A nanobody against the small subunit of exodeoxyribonuclease 7

The surface this nanobody covers lies on the small subunit of exodeoxyribonuclease 7. It takes in the N-terminal tail and two helical stretches, where charged and polar side chains mingle with hydrophobic ones. Every structure and outcome here is computed, and none has been tested in the laboratory.

Here is the target: MAKTFEEMMQQLESIVKALDDEQVSLEKSIELYEQGVKLSQACQVKLTEAEEKITKLNSTEETTNE

And here is the starting nanobody: QVQLVEYGGGSVQAGGYLRLSCVASGSVSIIEWMGWYRQAPGKERELVASINSLGIANYADSVKGRFTISRDNAKNTVYLQMNSLKPEDTAVYYCAAEVDLAGALDYWGQGTQVTVSS

Structure prediction before any mutation:
Amino acid sequence: MAKTFEEMMQQLESIVKALDDEQVSLEKSIELYEQGVKLSQACQVKLTEAEEKITKLNSTEETTNE
Amino acid sequence: QVQLVEYGGGSVQAGGYLRLSCVASGSVSIIEWMGWYRQAPGKERELVASINSLGIANYADSVKGRFTISRDNAKNTVYLQMNSLKPEDTAVYYCAAEVDLAGALDYWGQGTQVTVSS
């Protein structure tokens, strides 16, 4: 079972806010940034899957152009 | 492999409090995200609260100000303090864990029942 896109986005927002609104140590900032990158990549996978589904729905519209 | 076991469920009157714990055991050294989901009969599972390895917490709007999540990294344990409980908080509460933030919820507890009476 997987986290939803919305759950991941809420977590990412909290990480970004923590990086922006606090006087965090450099070490903690690096760890938060790394977690943000992982979450962004997971979100991108969800978006790519959605794009592929949309592309398949539209694939019969191919080929009248060059 | 990680095992999650929930403790602390039970029955209370509205306005009461409960504290849940979830203990993780196994060969995993760091769990980057742990969370509590709940599911009432006939309803979809919902994320209630979560916390990352650095203590950054998130909450569902329906529980903000009433529930507090915390964790003890040395024990791989997450806690949910539930105050000002309402009948609509009645559900089975599940602990879940994500080891590497890849979006997969690989590990789940068996669940613990929380019942809040009027």

Numbering runs sequentially along each chain and follows no antibody scheme. Every swap is in the nanobody, and each design is compared with its parent, the best design up to that point.

Design 1. We begin with I56Y in CDR2 and L101F in CDR3. I56 rests against the target's S14 and A18, and L101 against its Q35 and K38. The modelled interaction gets weaker. No reliable pose emerges, so we have no new contacts to read. Two aromatic rings may be awkward replacements for aliphatic side chains, but we cannot separate their effects.

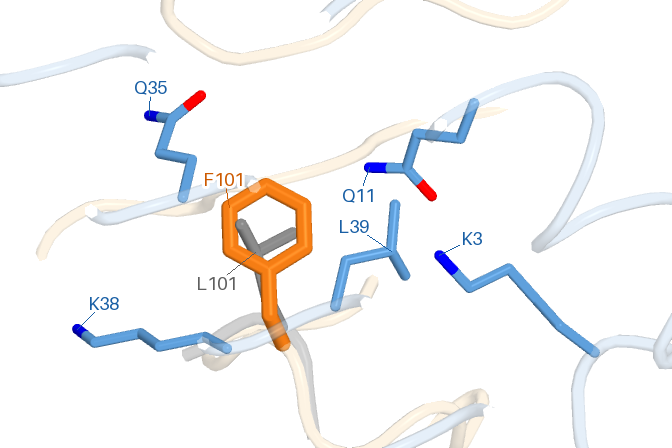
L101F near target K3, Q35, K38 and L39, with the old side chain gray, the new one orange and the target's residues blue. The close-ups each come from a single predicted structure, whose polar contacts are dashed; the text follows the consensus of the predictions, so the two can differ.

Design 2. Next come W33E in CDR1 and L105E in CDR3. W33 touches the target's K3 and hydrogen-bonds to Q11, while L105 lies against A2 and K3 and pairs its backbone with M1. The result is a large predicted loss, and the placement becomes uncertain. Two hydrophobic side chains turn acidic at once, and either change could be responsible.

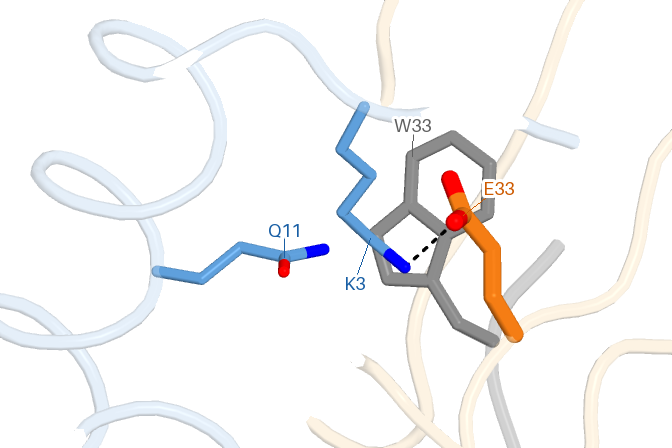
W33E with target K3 and Q11.

Design 3. Now we combine W33D, I56F and L105S, replacing residues that meet the target at K3 and Q11, at S14 and A18, and along the tail, respectively. The predicted effect is strongly negative. Again there is no dependable pose. A polar residue at 105 is shared with design 2 and a ring at 56 with design 1, which makes both suspects without convicting either.

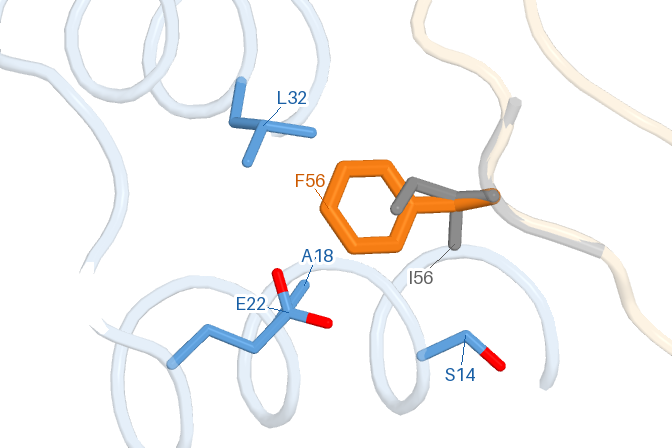
I56F laid onto the parent's pose, with target S14, A18, E22 and L32.

Design 4. This one pairs A57S in CDR2 with G103L in CDR3. A57 only grazes the target's S14, and G103 makes a backbone-to-backbone hydrogen bond with its K3. We get a predicted loss, with the binding position unresolved. Glycine allows close approaches and unusual backbone angles, so leucine may disturb the pairing with the tail.

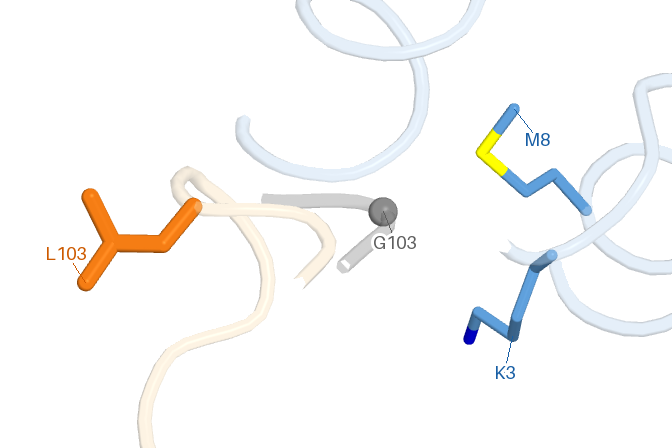
G103L laid onto the parent's pose, with target K3 and M8.

Design 5. The swaps are L54R in CDR2 and E98Y in CDR3. L54 leans on the target's E31 and L32, and E98 forms a salt bridge with K3. The modelled interaction gets much weaker, and no trustworthy arrangement appears. Tyrosine cannot supply the charge for that bridge, a plausible cost, although the long arginine may also fit poorly.

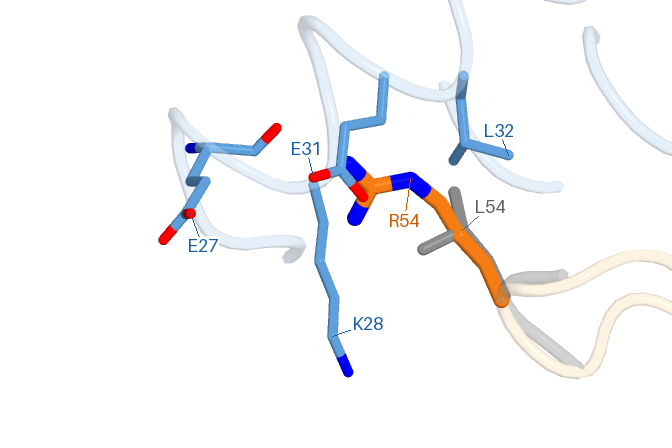
L54R laid onto the parent's pose, with target E27, K28, E31 and L32.

Design 6. Here we have L54F, at the contact with target E31 and L32, and G103F, at the backbone bond to target K3. The predicted loss is large. The complex has no well-defined geometry to inspect, but both replacements for G103 are bulky and both accompany losses, consistent with a need for glycine there.

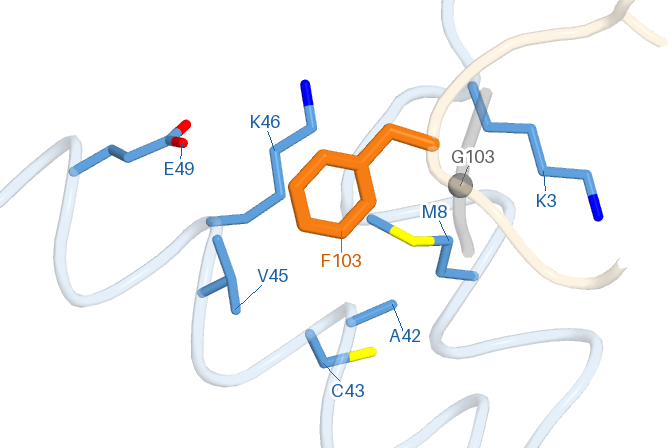
G103F with target K3, M8, A42, C43, V45, K46 and E49.

Design 7. We turn to E32Y in CDR1 and N52V in CDR2. E32 makes a salt bridge with the target's K38, and N52 hydrogen-bonds to its Q35. The predicted effect is negative, and the pose is too uncertain to interpret. Losing the acid may matter, or valine, which branches right beside the backbone, may have an unsuitable shape for position 52.

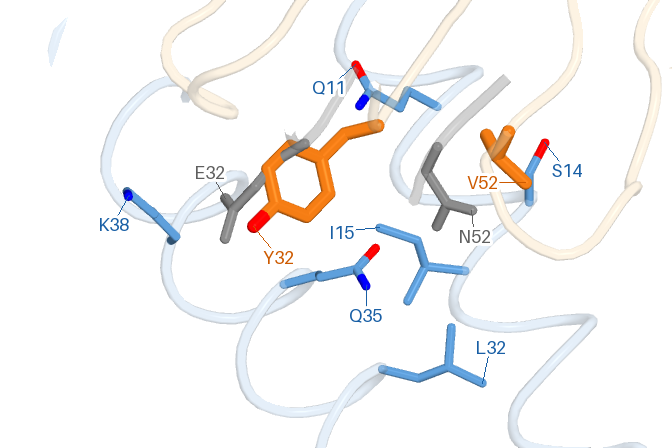
N52V and E32Y with target Q11, S14, I15, L32, Q35 and K38.

Design 8. L54I changes the leucine beside target E31 and L32, and L101F the one beside target Q35 and K38. The modelled interaction weakens, leaving no convincing pose. Phenylalanine at 101 now features in two losses and may suit that spot less well than a flexible leucine, though it has company both times.

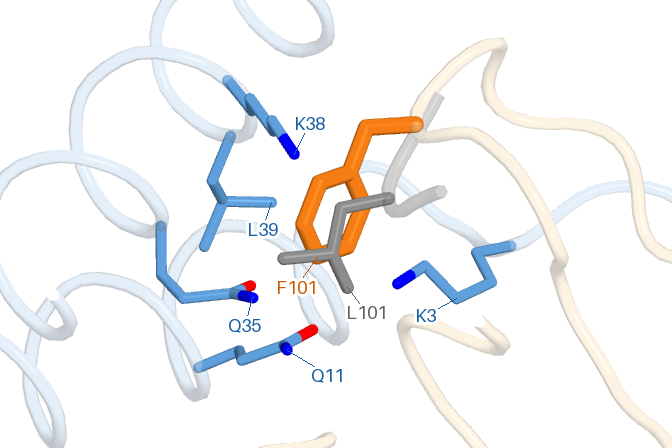
L101F with target K3, Q11, Q35, K38 and L39.

Design 9. Take N58I in CDR2 with A102R in CDR3. N58 touches the target's Q10 and hydrogen-bonds to S14, while A102 merely brushes A42. This is a predicted gain, and the design becomes the parent. I58 gives up the hydrogen bond and lies against both Q10 and Q11, while R102 stays peripheral. Elsewhere, the binder's E32 trades its K38 bridge for a bond to Q35, and W33 loses its K3 contact and Q11 bond. Covering the glutamines' methylene groups may explain the gain, but the two swaps are not separated.

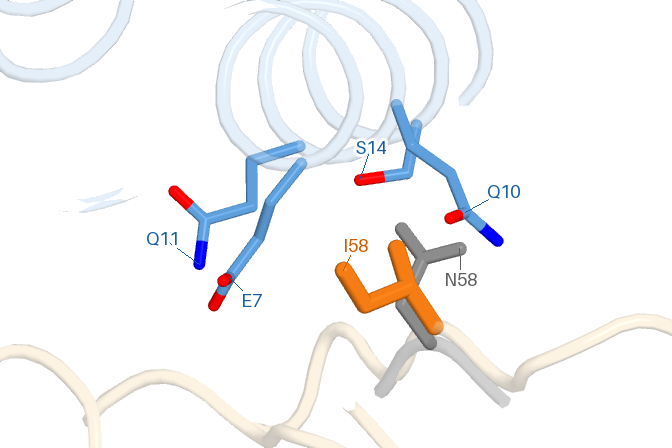
N58I with target E7, Q10, Q11 and S14.

Design 10. Now come I58M and Y59S, neighbors in CDR2. I58 covers target Q10 and Q11, and the backbone of Y59 hydrogen-bonds to Q10. The predicted effect is negative. M58 reaches both glutamines, but S59 makes no lasting contact. The binder's E32 returns from Q35 to K38, and W33 and R45 regain contacts with the tail. The missing backbone bond, or methionine's greater flexibility, may outweigh those recoveries.

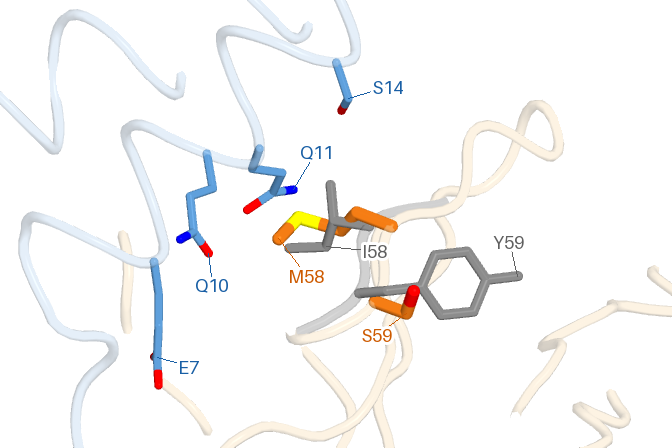
I58M and Y59S with target E7, Q10, Q11 and S14.

Design 11. This design carries N52L, L54T and A104N. N52 bonds to the target's Q35, L54 sits against E31 and L32, and A104, in CDR3, skims the tail. The modelled interaction gets stronger, and all three swaps are carried forward. L52 spans Q11, I15 and Q35. T54 keeps the leucine's contacts and adds a hydrogen bond to Q35 and a backbone bond to K28, while N104 remains marginal. The binder's E32 switches from Q35 to K38, and W33 recovers its K3 contact and Q11 bond, though it packs less against Q11. A likely reading is that leucine covers the hydrophobic I15 while threonine takes over the polar role at Q35.

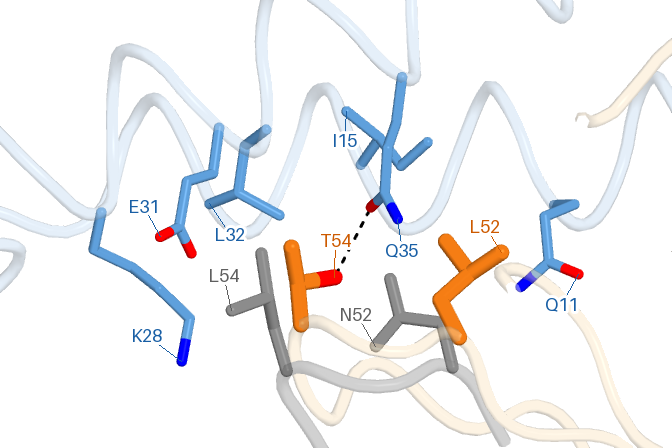
L54T and N52L with target Q11, I15, K28, E31, L32 and Q35.

Design 12. Three leucines change, through L52G, L101Y and L105M. L52 contacts target Q11, I15 and Q35, L101 contacts Q35 and K38, and L105 holds M1 and K3. We see a predicted loss. G52 hardly reaches Q35, Y101 retains only K38, and M105 preserves the tail contacts. The binder's E32 and W33 shift toward Q35, but W33 loses its K3 contact and Q11 bond, and S53 its bond to Q35. Removing the side chain that covers I15 probably contributes.

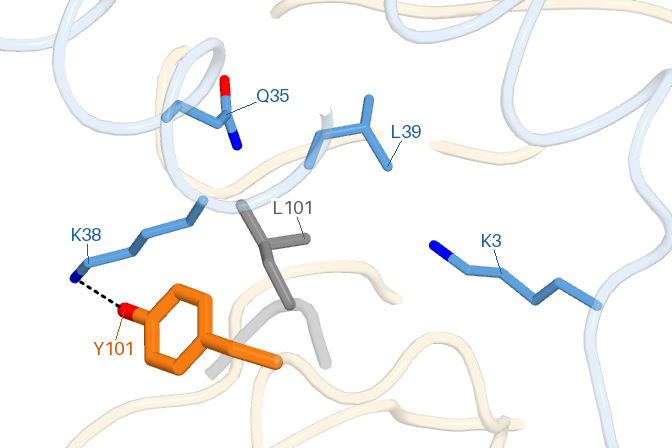
L101Y with target K3, Q35, K38 and L39.

Design 13. Consider L52I, T54L and L101V. All three original residues meet the target's Q35, with L52 also reaching Q11 and I15, T54 reaching K28, E31 and L32, and L101 reaching K38. The predicted effect is sharply negative, and no credible pose remains. Leucine at 54 cannot make threonine's side-chain hydrogen bond, and branching near the backbone at 52 and 101 may spoil the fit.

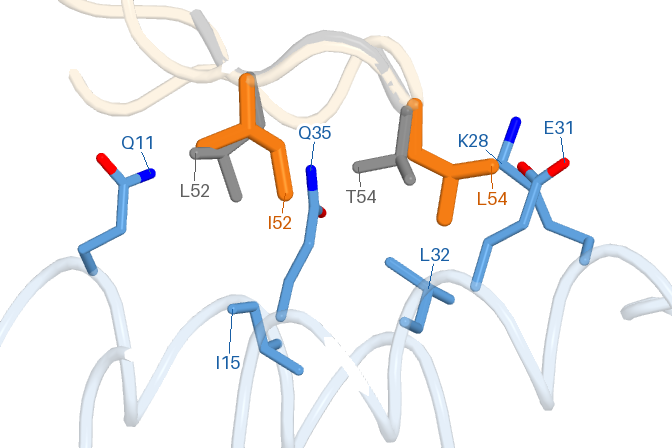
T54L and L52I laid onto the parent's pose, with target Q11, I15, K28, E31, L32 and Q35.

Design 14. The pair is W33E and I56V. In the parent, W33 touches target K3 and bonds to Q11, and I56 contacts S14, A18 and L32. The predicted gain is large, giving us a new parent. E33 keeps both interactions and adds a salt bridge to K3, while the smaller V56 settles against S14 and I15. The binder's E32 gains a bond to Q35 and Y37 reaches M1, although L52 leaves Q11. A second acid beside K3 and a snugger fit at 56 could both help. W33E also appears in design 2, so the loss there may reflect L105E or the different parent.

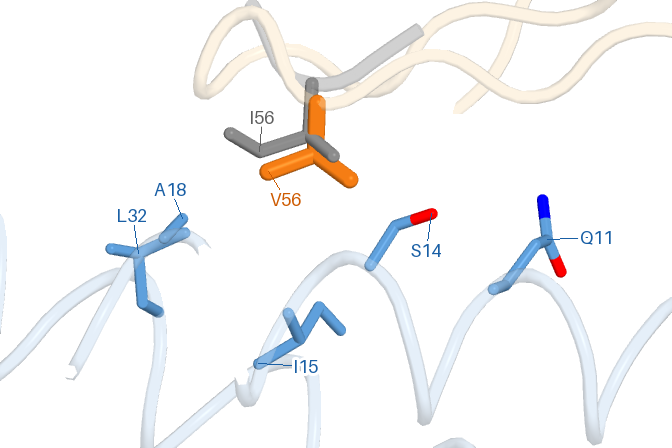
I56V with target Q11, S14, I15, A18 and L32.

Design 15. Next are I58L and N104S. I58 lies across target Q10 and Q11, and N104 has only glancing contact with the tail. The modelled interaction becomes weaker. L58 touches Q10 alone, and S104 is as marginal as its predecessor. The binder's S50 loses a hydrogen bond to Q11, and E33 packs less against K3. Since leucine and isoleucine are isomers, shape may matter at 58 beyond simple hydrophobicity.

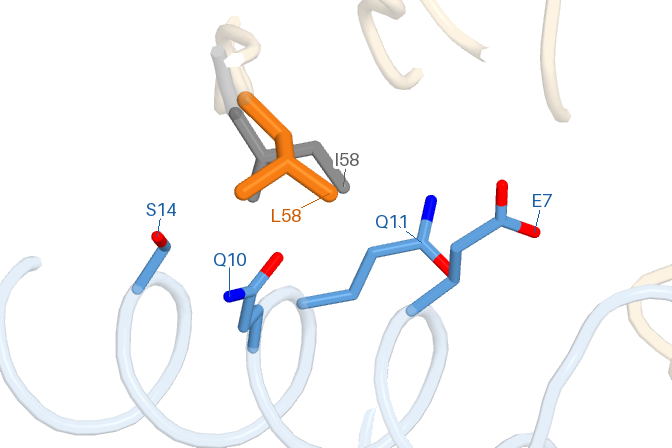
I58L with target E7, Q10, Q11 and S14.

Design 16. I58F replaces the side chain over target Q10 and Q11, and L101F the one now touching Q35, K38 and L39. A large predicted loss follows. F101 keeps all its partners, but F58 misses Q11. In the framework, Y37 loses its hydrogen bond to target E7 and L47 its contact with it, while E33 packs less against K3. The added bulk may push the nanobody off the first helix.

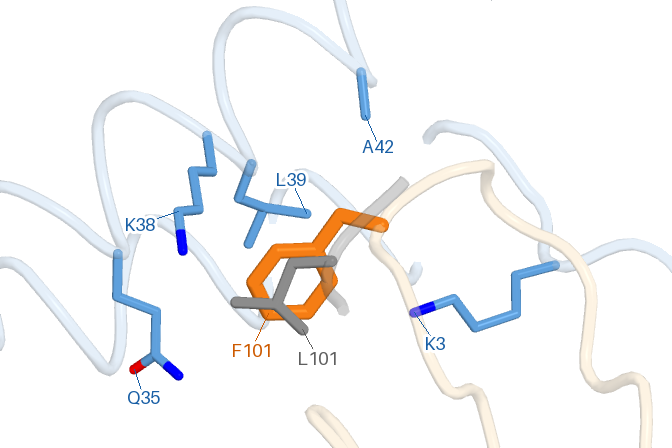
L101F with target K3, Q35, K38, L39 and A42.

Design 17. Here the swaps are A57K, Y59D and L101S. A57 grazes target S14, Y59 bonds through its backbone to Q10, and L101 covers Q35, K38 and L39. The modelled interaction is far weaker. K57 adds a backbone bond to S14 and D59 keeps the one to Q10, but S101 touches only K38. The binder's E32 loses its K38 bridge, and the packing of E33 and Y37 against the tail lapses. Serine is probably too small to replace leucine, though the new charges may contribute.

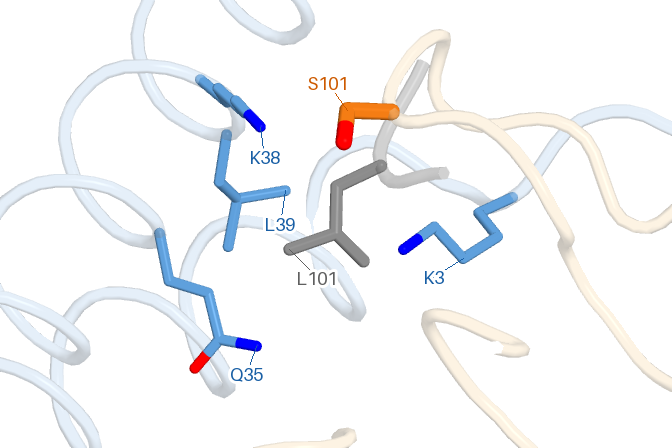
L101S with target K3, Q35, K38 and L39.

The best design overall is design 14, which carries W33E, N52L, L54T, I56V, N58I, A102R and A104N. Its modelled interaction is far stronger than that of the start, and its interface is predicted with confidence.

Its sequence is: QVQLVEYGGGSVQAGGYLRLSCVASGSVSIIEEMGWYRQAPGKERELVASILSTGVAIYADSVKGRFTISRDNAKNTVYLQMNSLKPEDTAVYYCAAEVDLRGNLDYWGQGTQVTVSS

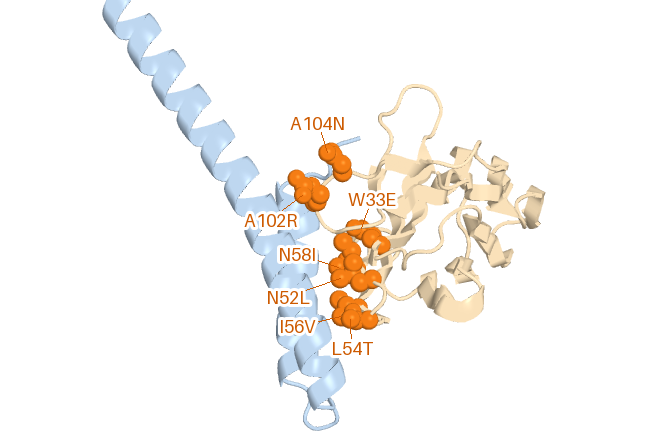
The whole final complex, with the target pale blue, the binder pale orange and the side chains that differ from the start as orange spheres.

So what does this target want? At its tail, the predictions favor acids at binder positions 33 and 98 to meet K3, with G103 and L105 pairing backbone to backbone and W108 against M1. Along the first helix, they favor compact hydrophobic side chains: I58 over Q10 and Q11, and V56 and L52 at I15. The binder's Y37 and L47 support this at E7, with hydrogen bonds from Y59 to Q10 and from S50 and E33 to Q11. On the second helix, they favor the binder's E32, S53 and T54 as polar partners for Q35, with E32 also bridging to K38 and L101 covering Q35, K38 and L39. Positions 102 and 104 contribute little direct contact.

Because the swaps always come in groups, the cautions are inferences. The predictions argue against aromatic rings at 56, 58 and 101, bulk at 103, polar side chains at 105, shrinking the leucines at 52 and 101, and giving up the acids at 32 and 98.